# A helical minibinder against a DJ-1/PfpI family protein

We start with a minibinder of 64 residues that lays two helices against its target, a DJ-1/PfpI family protein from Bacillaceae. All structures and binding outcomes here are computational predictions, not experimental measurements.

The target sequence: MKAGIFLYHHFSEYELSVVLSVLKQGKQDIETIGLSGDPVVGEAGLKCIPTKTIDQINVDELNCLILPGCDDIGHLKEEAQLFKFIGQVVERNAMVAAISSAPFLLAKAGSLKSQRYTVGFTKEQRDFIGVFNETNYIDAPLVKEGRILTAKGPYFIDFGIQLGKMLELDFDSNWYR

The starting binder: RRLTRRERRTAEFIIDLLSDQIDELENSDDDSDEAEEYLERARAYREELKRAVQEDDEEEAALR

Predicted structure:
């Protein structure tokens, strides 16, 4: 089973920092997933080559999907193949972890209709974006409901630690203190 | 006041989203009170965001 990490242009590298370290400590195999075979460049300039595209992924081989946010998540707003892929992962009852603006992708996939969540948008922003169920919004650093974890960007350390716990990985959380 | 990079990019995202929504409603057959109220709110918020972005630009220029 592999931990899928979705990489796309302008993704926030720092939001993945503790996640990656936790996965490494826990000896969890990683699969980096892109929209195309092209390299992607993170918001800080890190050039990455995803190992597979979403078309090449067997969702049955993922135990989780990790969605980093970015400064401008809107450039993904029309990526229907991405939202279908996320929906398939959720239907498989695999873990999905989304941080910062990335819960927008879960909402676009229809995966937050009945799930409590948090996201890095204000109430007014959530209202106009129009994909969020406001009654399920929780103003907290992290929200875990079932197999979905959502978090605000500044809490990227706790996001990685909580994901490691949800995956039952063997790691030392004191390393990040 | 200055905006952080994320505040700036989020404002630009929402401006773009609101512009699409406003265009759709202006070109639709929906003339309900609900649609008109939404359109008024959307236009007002878009103007608020445009002012914040413009103010950020002016602060940036002043630092040069």
């Amino acid at each position: 089973m592999k931990a899928g990490i979705f990489l796309y242009h302008h993704f926030s590298e720092y939001e993945l920092s503790v996640v990656l370290s936790v996965l490494k400590q826990g000896k969890q195999d990683i699969e980096t997933i892109g929209l195309s075979g092209d390299p992607v460049v993170g918001e800080a300039g890190l050039k990455c080559i995803p190992t597979k595209t979403i078309d090449q992924i067997n969702v049955d081989e993922l135990n989780c999907l990790i969605l980093p946010g970015c400064d401008d998540i809107g450039h993904l707003k029309e990526e229907a193949q991405l939202f279908k892929f996320i929906g398939q992962v959720v239907e498989r009852n695999a873990m999905v972890a989304a941080i910062s603006s990335a819960p927008f992708l879960l909402a676009k996939a229809g995966s937050l209709k009945s799930q409590r969540y948090t996201v890095g948008f204000t109430k007014e922003q959530r209202d106009f974006i129009g994909v969020f169920n406001e009654t399920n919004y929780i103003d907290a650093p992290l929200v875990k409901e079932g197999r979905i974890l959502t978090a605000k960007g500044p809490y990227f350390i706790d996001f990685g630690i909580q994901l490691g716990k949800m995956l039952e990985l063997d790691f030392d959380s004191n390393w990040y203190r | 006041r200055r905006l952080t990079r994320r505040e700036r990019r989020t404002a630009e995202f929402i401006i773009d989203l609101l512009s699409d929504q406003i265009d759709e409603l202006e070109n639709s057959d929906d003339d309900s009170d609900e649609a008109e109220e939404y359109l008024e709110r959307a236009r007002a918020y878009r103007e608020e965001l445009k002012r914040a972005v413009q103010e950020d630009d002016e602060e940036e220029a002043a630092l040069r």

The binder's first helix begins beside an acidic patch, where R5 forms a salt bridge with target D71 and R9 forms one with target D72. Binder R6 pairs with target E15 and D71, and hydrogen bonds to S12, S100 and the backbone of C70. Further along, the contacts turn nonpolar. Binder T10 rests on target F121, F13 sits against target I73, G74, F121 and I129, and binder I14 and L17 also meet I129. Binder D20 pairs with target K77.

The two helices come together around target F128. From the first, L18 touches it and Q21 hydrogen bonds to its backbone. From the second, Y38, R41 and Y45 lie against it. Y45 also touches target E124, which has the like charge of binder E48 close by. This design is the current lead as we begin.

1. The first candidate carries T10S and F13N, and the modelled interaction gets weaker. Serine lacks the methyl group that T10 can offer target F121, while asparagine puts a small polar amide where a phenyl ring meets target I73 and I129. Lost nonpolar contact is a reasonable explanation, although the calculation cannot place this candidate reliably. We keep the starting design.

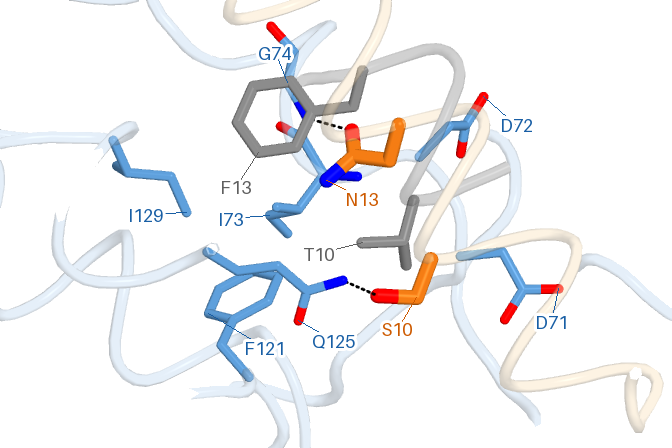
T10S and F13N are shown near target I73, G74, F121 and I129, with old side chains gray, new ones orange and target residues blue. Dashes in these pictures mark polar contacts in a single prediction; the text goes by what most predictions agree on, which may be fewer bonds.

2. Next come F13S, L17Y and A42L, a combination the calculation disfavors. In the current lead, F13 and L17 both lean on target I129, and A42 just grazes target F128. No dependable pose emerges, so we can only infer that serine leaves the ring's space empty, or that tyrosine and leucine crowd their neighbors.

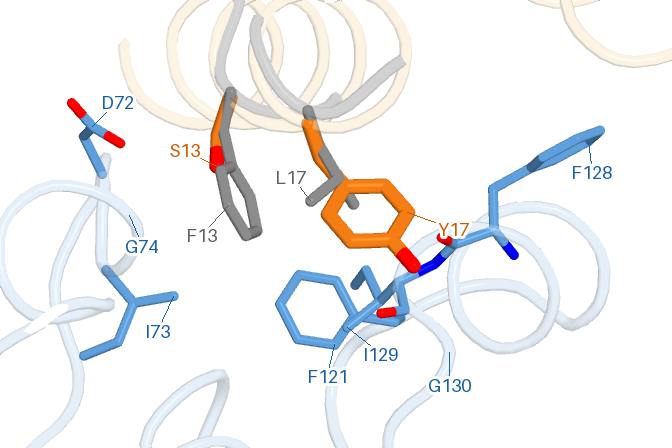
F13S and L17Y, overlaid on the earlier design's pose, appear beside target I73, F121, F128 and I129.

3. With R6M, Y38R and Y45R, the binder is predicted to bind more weakly. Methionine has much of arginine's length but cannot reproduce its salt bridges to target E15 and D71. The other changes take aromatic rings away from target F128. The new contacts are uncertain, and we cannot divide the cost among the three changes.

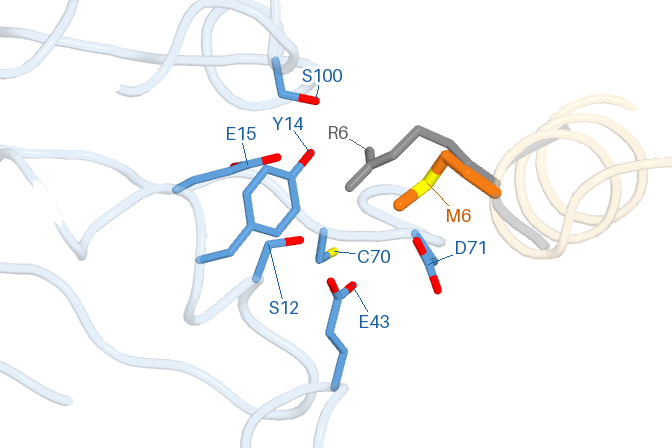
R6M is superimposed on the earlier pose among target S12, E15, C70, D71 and S100.

4. Now we take F13Y with Q21F, and the modelled interaction weakens. Tyrosine adds a hydroxyl to a ring lying among target I73, F121 and I129, where a polar group may struggle to find a partner. Phenylalanine at binder position 21 has no side-chain donor for the backbone of target F128. Either could matter, but there is no trustworthy pose to check.

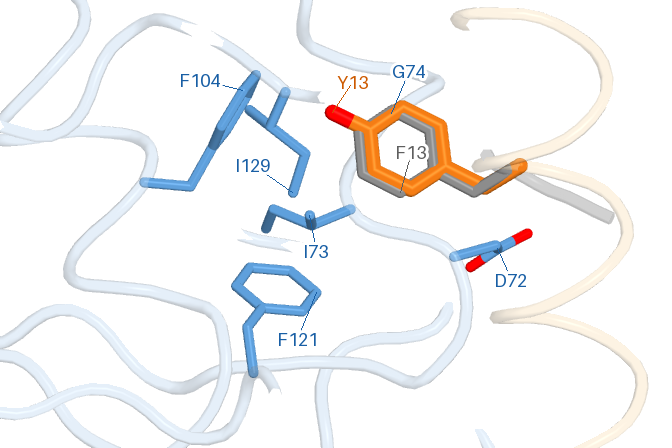
F13Y is drawn with target I73, G74, F104, F121 and I129.

5. The pair R5K and Y38R is favored by the calculation. Lysine keeps the salt bridge to target D71. Where Y38 simply rests on target F128, R38 holds that contact and adds a salt bridge to target D127 and a hydrogen bond to its backbone. Arginine plausibly suits this spot because its hydrocarbon stem can lie on a ring while its charged tip reaches an acid, though the two changes are not tested apart. Elsewhere, binder R41 also pairs with D127, and R6 moves a salt bridge from target D71 to E43. Binder F13 loses target F121, and D20 loses target K77. This candidate becomes the current lead, with both changes carried forward.

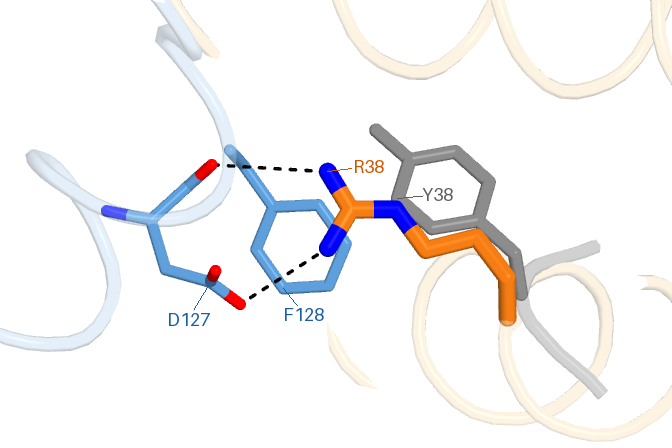
Y38R appears next to target D127 and F128.

6. On that background, R6T and R38V make the modelled interaction much weaker. In the current lead, R6 reaches target S12, E15 and E43, and R38 reaches target D127. Threonine and valine are short, branched and uncharged, so the binder probably loses polar attachments on both helices at once. It finds no convincing placement.

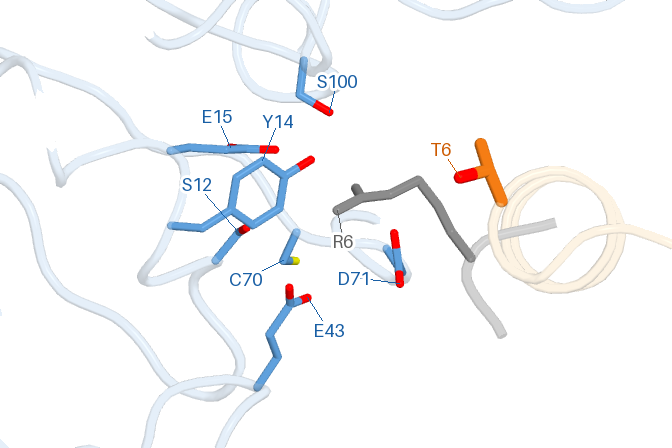
R6T is shown with target S12, E15, E43, D71 and S100.

7. A candidate with R9E, I14E and A42L is predicted to bind far more weakly. R9 pairs with target D72, so reversing its charge would set an acid against both D71 and D72. I14E would press another charge onto nonpolar target I129, and leucine adds bulk beside target F128. Repulsion and the cost of burying charge are likely causes, inferred from the lead because this candidate's pose is unresolved.

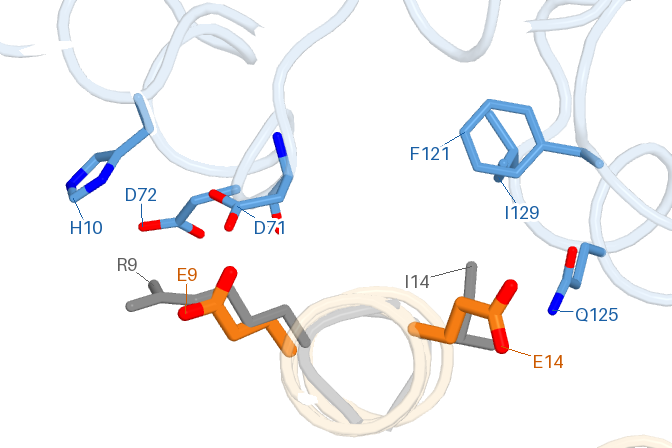
R9E and I14E, laid onto the earlier pose, are seen with target D71, D72, Q125 and I129.

8. Combining R6H, F13Y and Q21F gives a weaker modelled interaction. The binder also adopts a different pose. H6 touches target E168, away from E15 and E43. Y13 leaves the site around target I73 and I129 to hydrogen bond with D158 and lie against I161 and Q162. F21 meets target D139, A140 and P141 in place of the F128 backbone. The move suggests that these side chains, taken together, match the original site poorly.

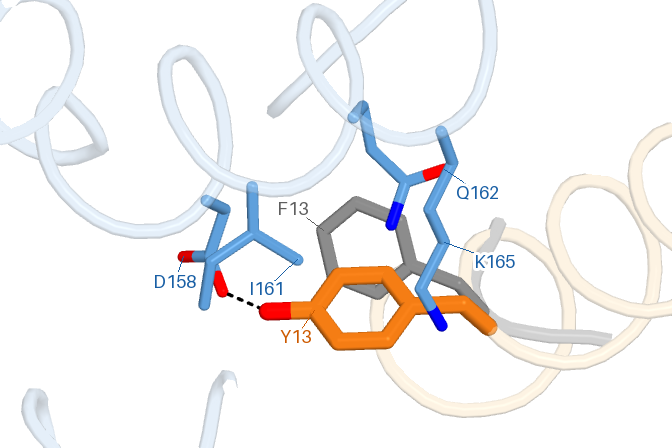
F13Y is shown by target D158, I161, Q162 and K165, with the old binder laid onto the new pose.

9. Here the changes are T10S, F13A and I14L, and the calculation strongly disfavors them. F13 in the current lead touches target I73, G74, K77, F104 and I129, a surface that alanine's methyl group could hardly cover. The other changes trim the side chain on target F121 and reshape one on I129. No reliable pose results, plausibly because this nonpolar face no longer fits.

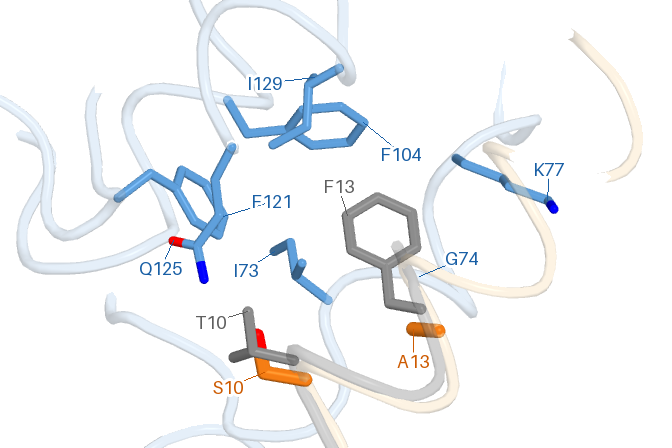
F13A and T10S are overlaid on the earlier pose near target I73, F104, F121 and I129.

10. R9V, F13Y and Y45H together lead to weaker predicted binding. The pose shifts. V9 still touches target D71 but has no salt bridge to D72, and H45 keeps target F128 while losing E124. Y13 now lies on target D71 and D72, outside the nonpolar site, perhaps because its hydroxyl prefers polar surroundings. Binder I14 and L17 both come off target I129, and R6 loses its hydrogen bond to target S12. New contacts, from R6 to target C70 and D71 and from binder E7 to target T122, apparently do not compensate.

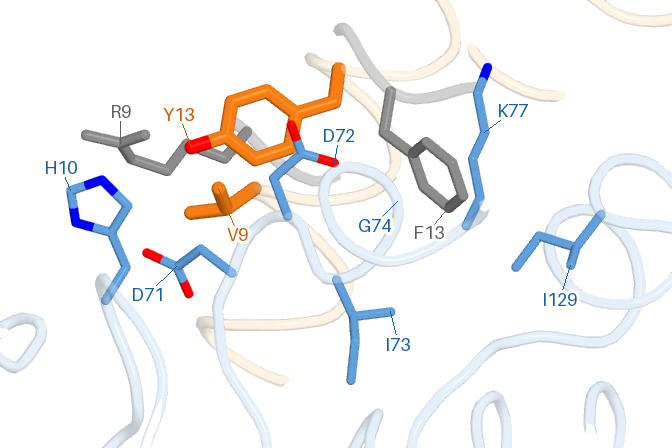
F13Y and R9V are drawn alongside target D71, D72, I73 and I129.

11. When we introduce R38K, R41W and E48A, the modelled interaction gets much weaker. Both arginines pair with target D127 and lie on F128. Lysine keeps the charge but lacks arginine's flat, branched hydrogen-bonding group, and tryptophan is bulky and neutral. E48A should ease repulsion from target E124, but any such benefit is hidden in a candidate that the calculation cannot dock with confidence.

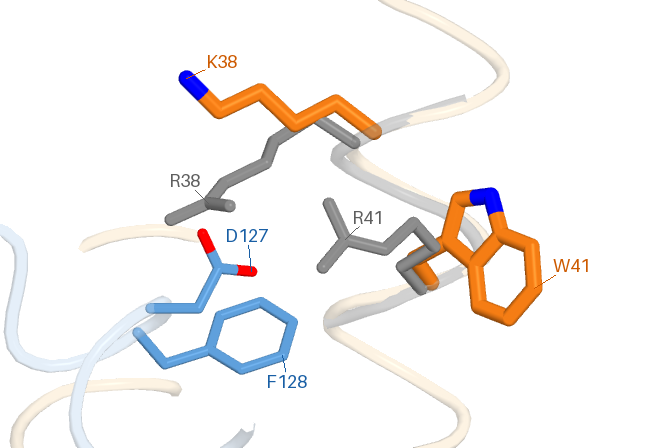
R38K and R41W, superimposed on the earlier pose, appear with target D127 and F128.

12. The set T10Q, A42W and Y45R is heavily disfavored by the calculation. T10 and A42 are small residues facing target F121 and F128 respectively, and their replacements may need more room than is available. Y45R also removes the ring that lies on target E124 and F128. Without a settled pose, crowding remains a hypothesis.

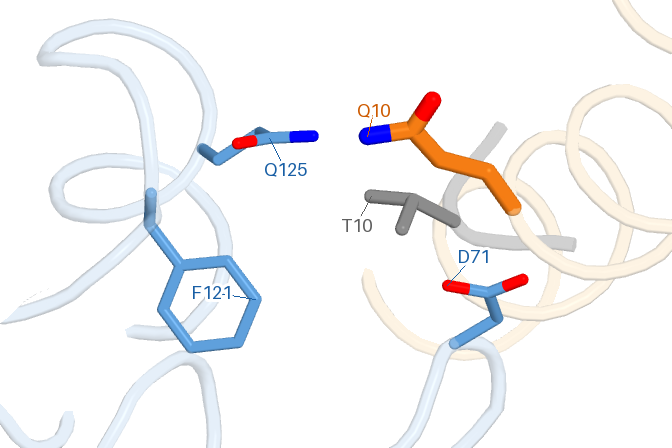
T10Q is shown near target D71, F121 and Q125.

13. Two neighboring changes, L17K and L18F, sharply weaken the modelled interaction. In the lead, L17 covers target I129 and L18 meets target F128. Lysine would bring charge to a nonpolar contact, while phenylalanine stays hydrophobic but is larger and more rigid. The placement is uncertain, and we cannot tell whether charge or shape matters more.

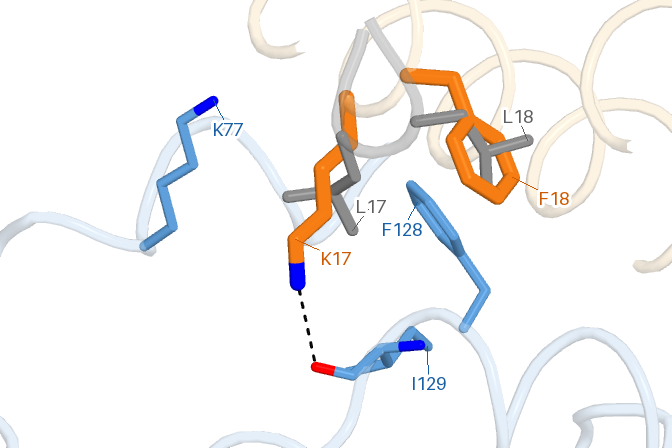
L17K and L18F are drawn with target K77, F128 and I129.

14. For R6H with F13Q, the prediction is much weaker binding. Histidine is shorter than arginine and usually neutral, so it is unlikely to bridge target E15 and E43. Glutamine offers a flexible polar chain where F13 presents a ring to target I73, F104 and I129. No clear pose forms, consistent with disturbing the acidic and nonpolar sites together.

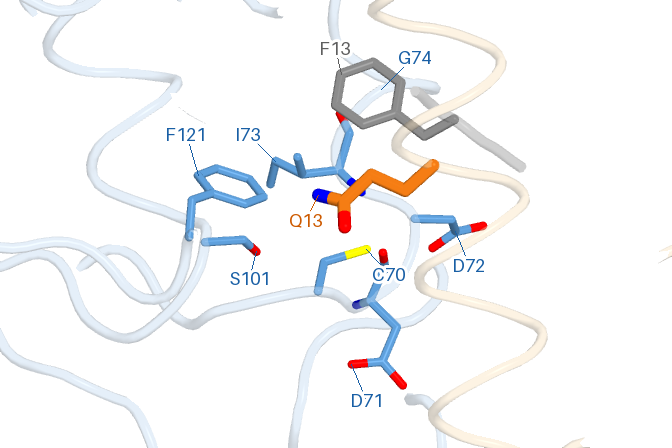
F13Q appears among target D71, D72, I73, G74 and F121.

15. We turn to R9V, L17F and R38V, which the calculation disfavors by a wide margin. The valines remove long, positive side chains from beside target D72 and D127, and phenylalanine enlarges the residue on target I129. Loss of reach and charge near those acids is a plausible cause, though the model gives no firm view of the new contacts.

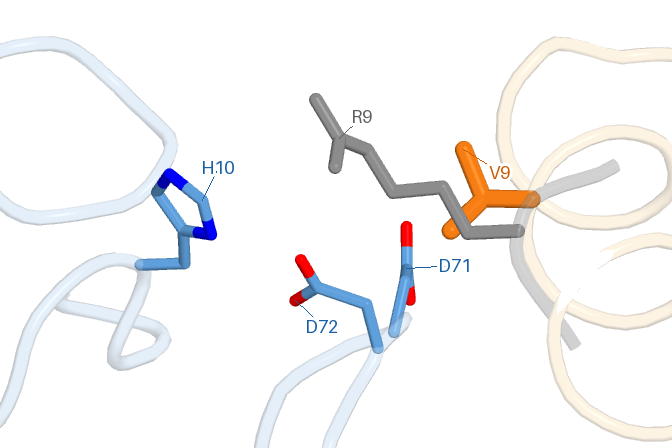
R9V is shown beside target H10, D71 and D72.

16. With K5R, R9K and D16E, the candidate is predicted to bind much more tightly. The restored R5 keeps the salt bridge to target D71 and also lies against that residue. K9 touches target D72 without the salt bridge that R9 makes, so that bridge appears dispensable here. D16 has no consistent partner, whereas E16 forms a salt bridge with target K77. Glutamate's extra methylene probably supplies the reach, but the gain belongs to the three changes as a group. All are kept, and this candidate becomes the current lead.

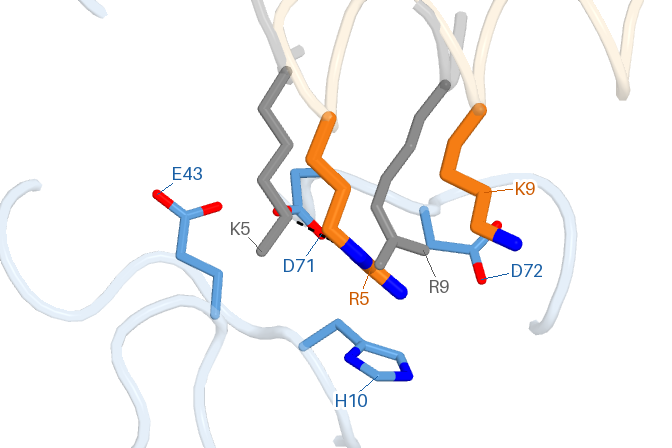
K5R and R9K are seen with target H10, E43, D71 and D72.

17. From there, R41H and Y45D make the modelled interaction far weaker. R41 pairs with target D127 and rests on F128, and histidine is unlikely to do both. Aspartate removes the Y45 ring from F128 and would add negative charge near target E124, already close to binder E48. With no secure pose, we infer lost packing and added repulsion. Neither change is kept.

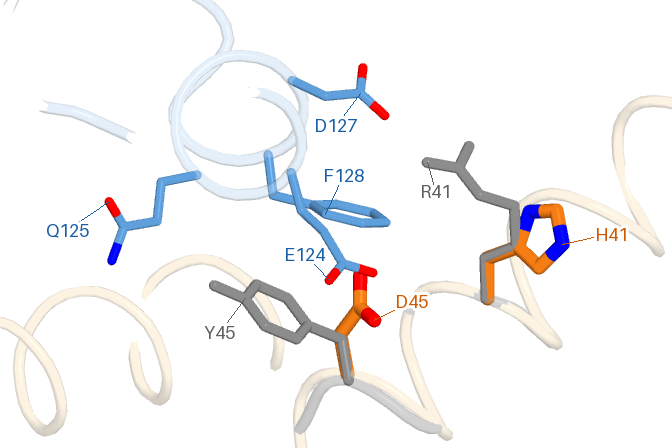
R41H and Y45D are overlaid on the earlier pose beside target E124, D127 and F128.

The best design overall is candidate 16: RRLTRRERKTAEFIIELLSDQIDELENSDDDSDEAEERLERARAYREELKRAVQEDDEEEAALR

It differs from the start by R9K, D16E and Y38R, since position 5 returns to arginine. It is predicted to bind much more tightly than the starting design, and its interface is modelled with confidence.

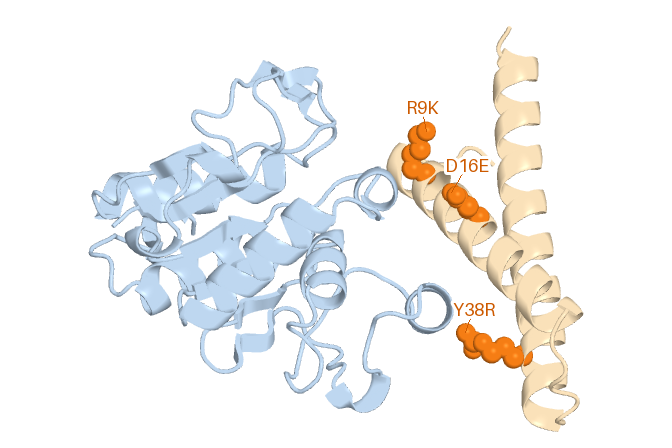
The whole final complex shows the target in pale blue and the binder in pale orange, with side chains that differ from the start as orange spheres.

So what does this target want from a binder? Because every candidate combines changes, the answer rests on patterns across them. At the acidic patch, the predictions favor long, positive side chains. Binder R6 pairs with target E15 and E43 and hydrogen bonds to S12, S100 and the C70 backbone, while R5 and K9 face target D71 and D72. In the middle of the first helix, they favor phenylalanine at position 13 against target I73, F104 and I129, flanked on the binder by compact T10 and aliphatic I14, L17 and L18. At the edges, binder E16 reaches target K77, and Q21 bonds to the backbone of target F128.

On the second helix, the predictions favor arginines at 38 and 41, which serve both target D127 and F128, with a small residue at 42 and tyrosine at 45. They disfavor combinations that replace R6 or F13, even with tyrosine for phenylalanine, or that shorten the side chains facing D127. They also argue against charge on the binder residues covering target I129, new acids beside target D72 or E124, and extra bulk around target F128.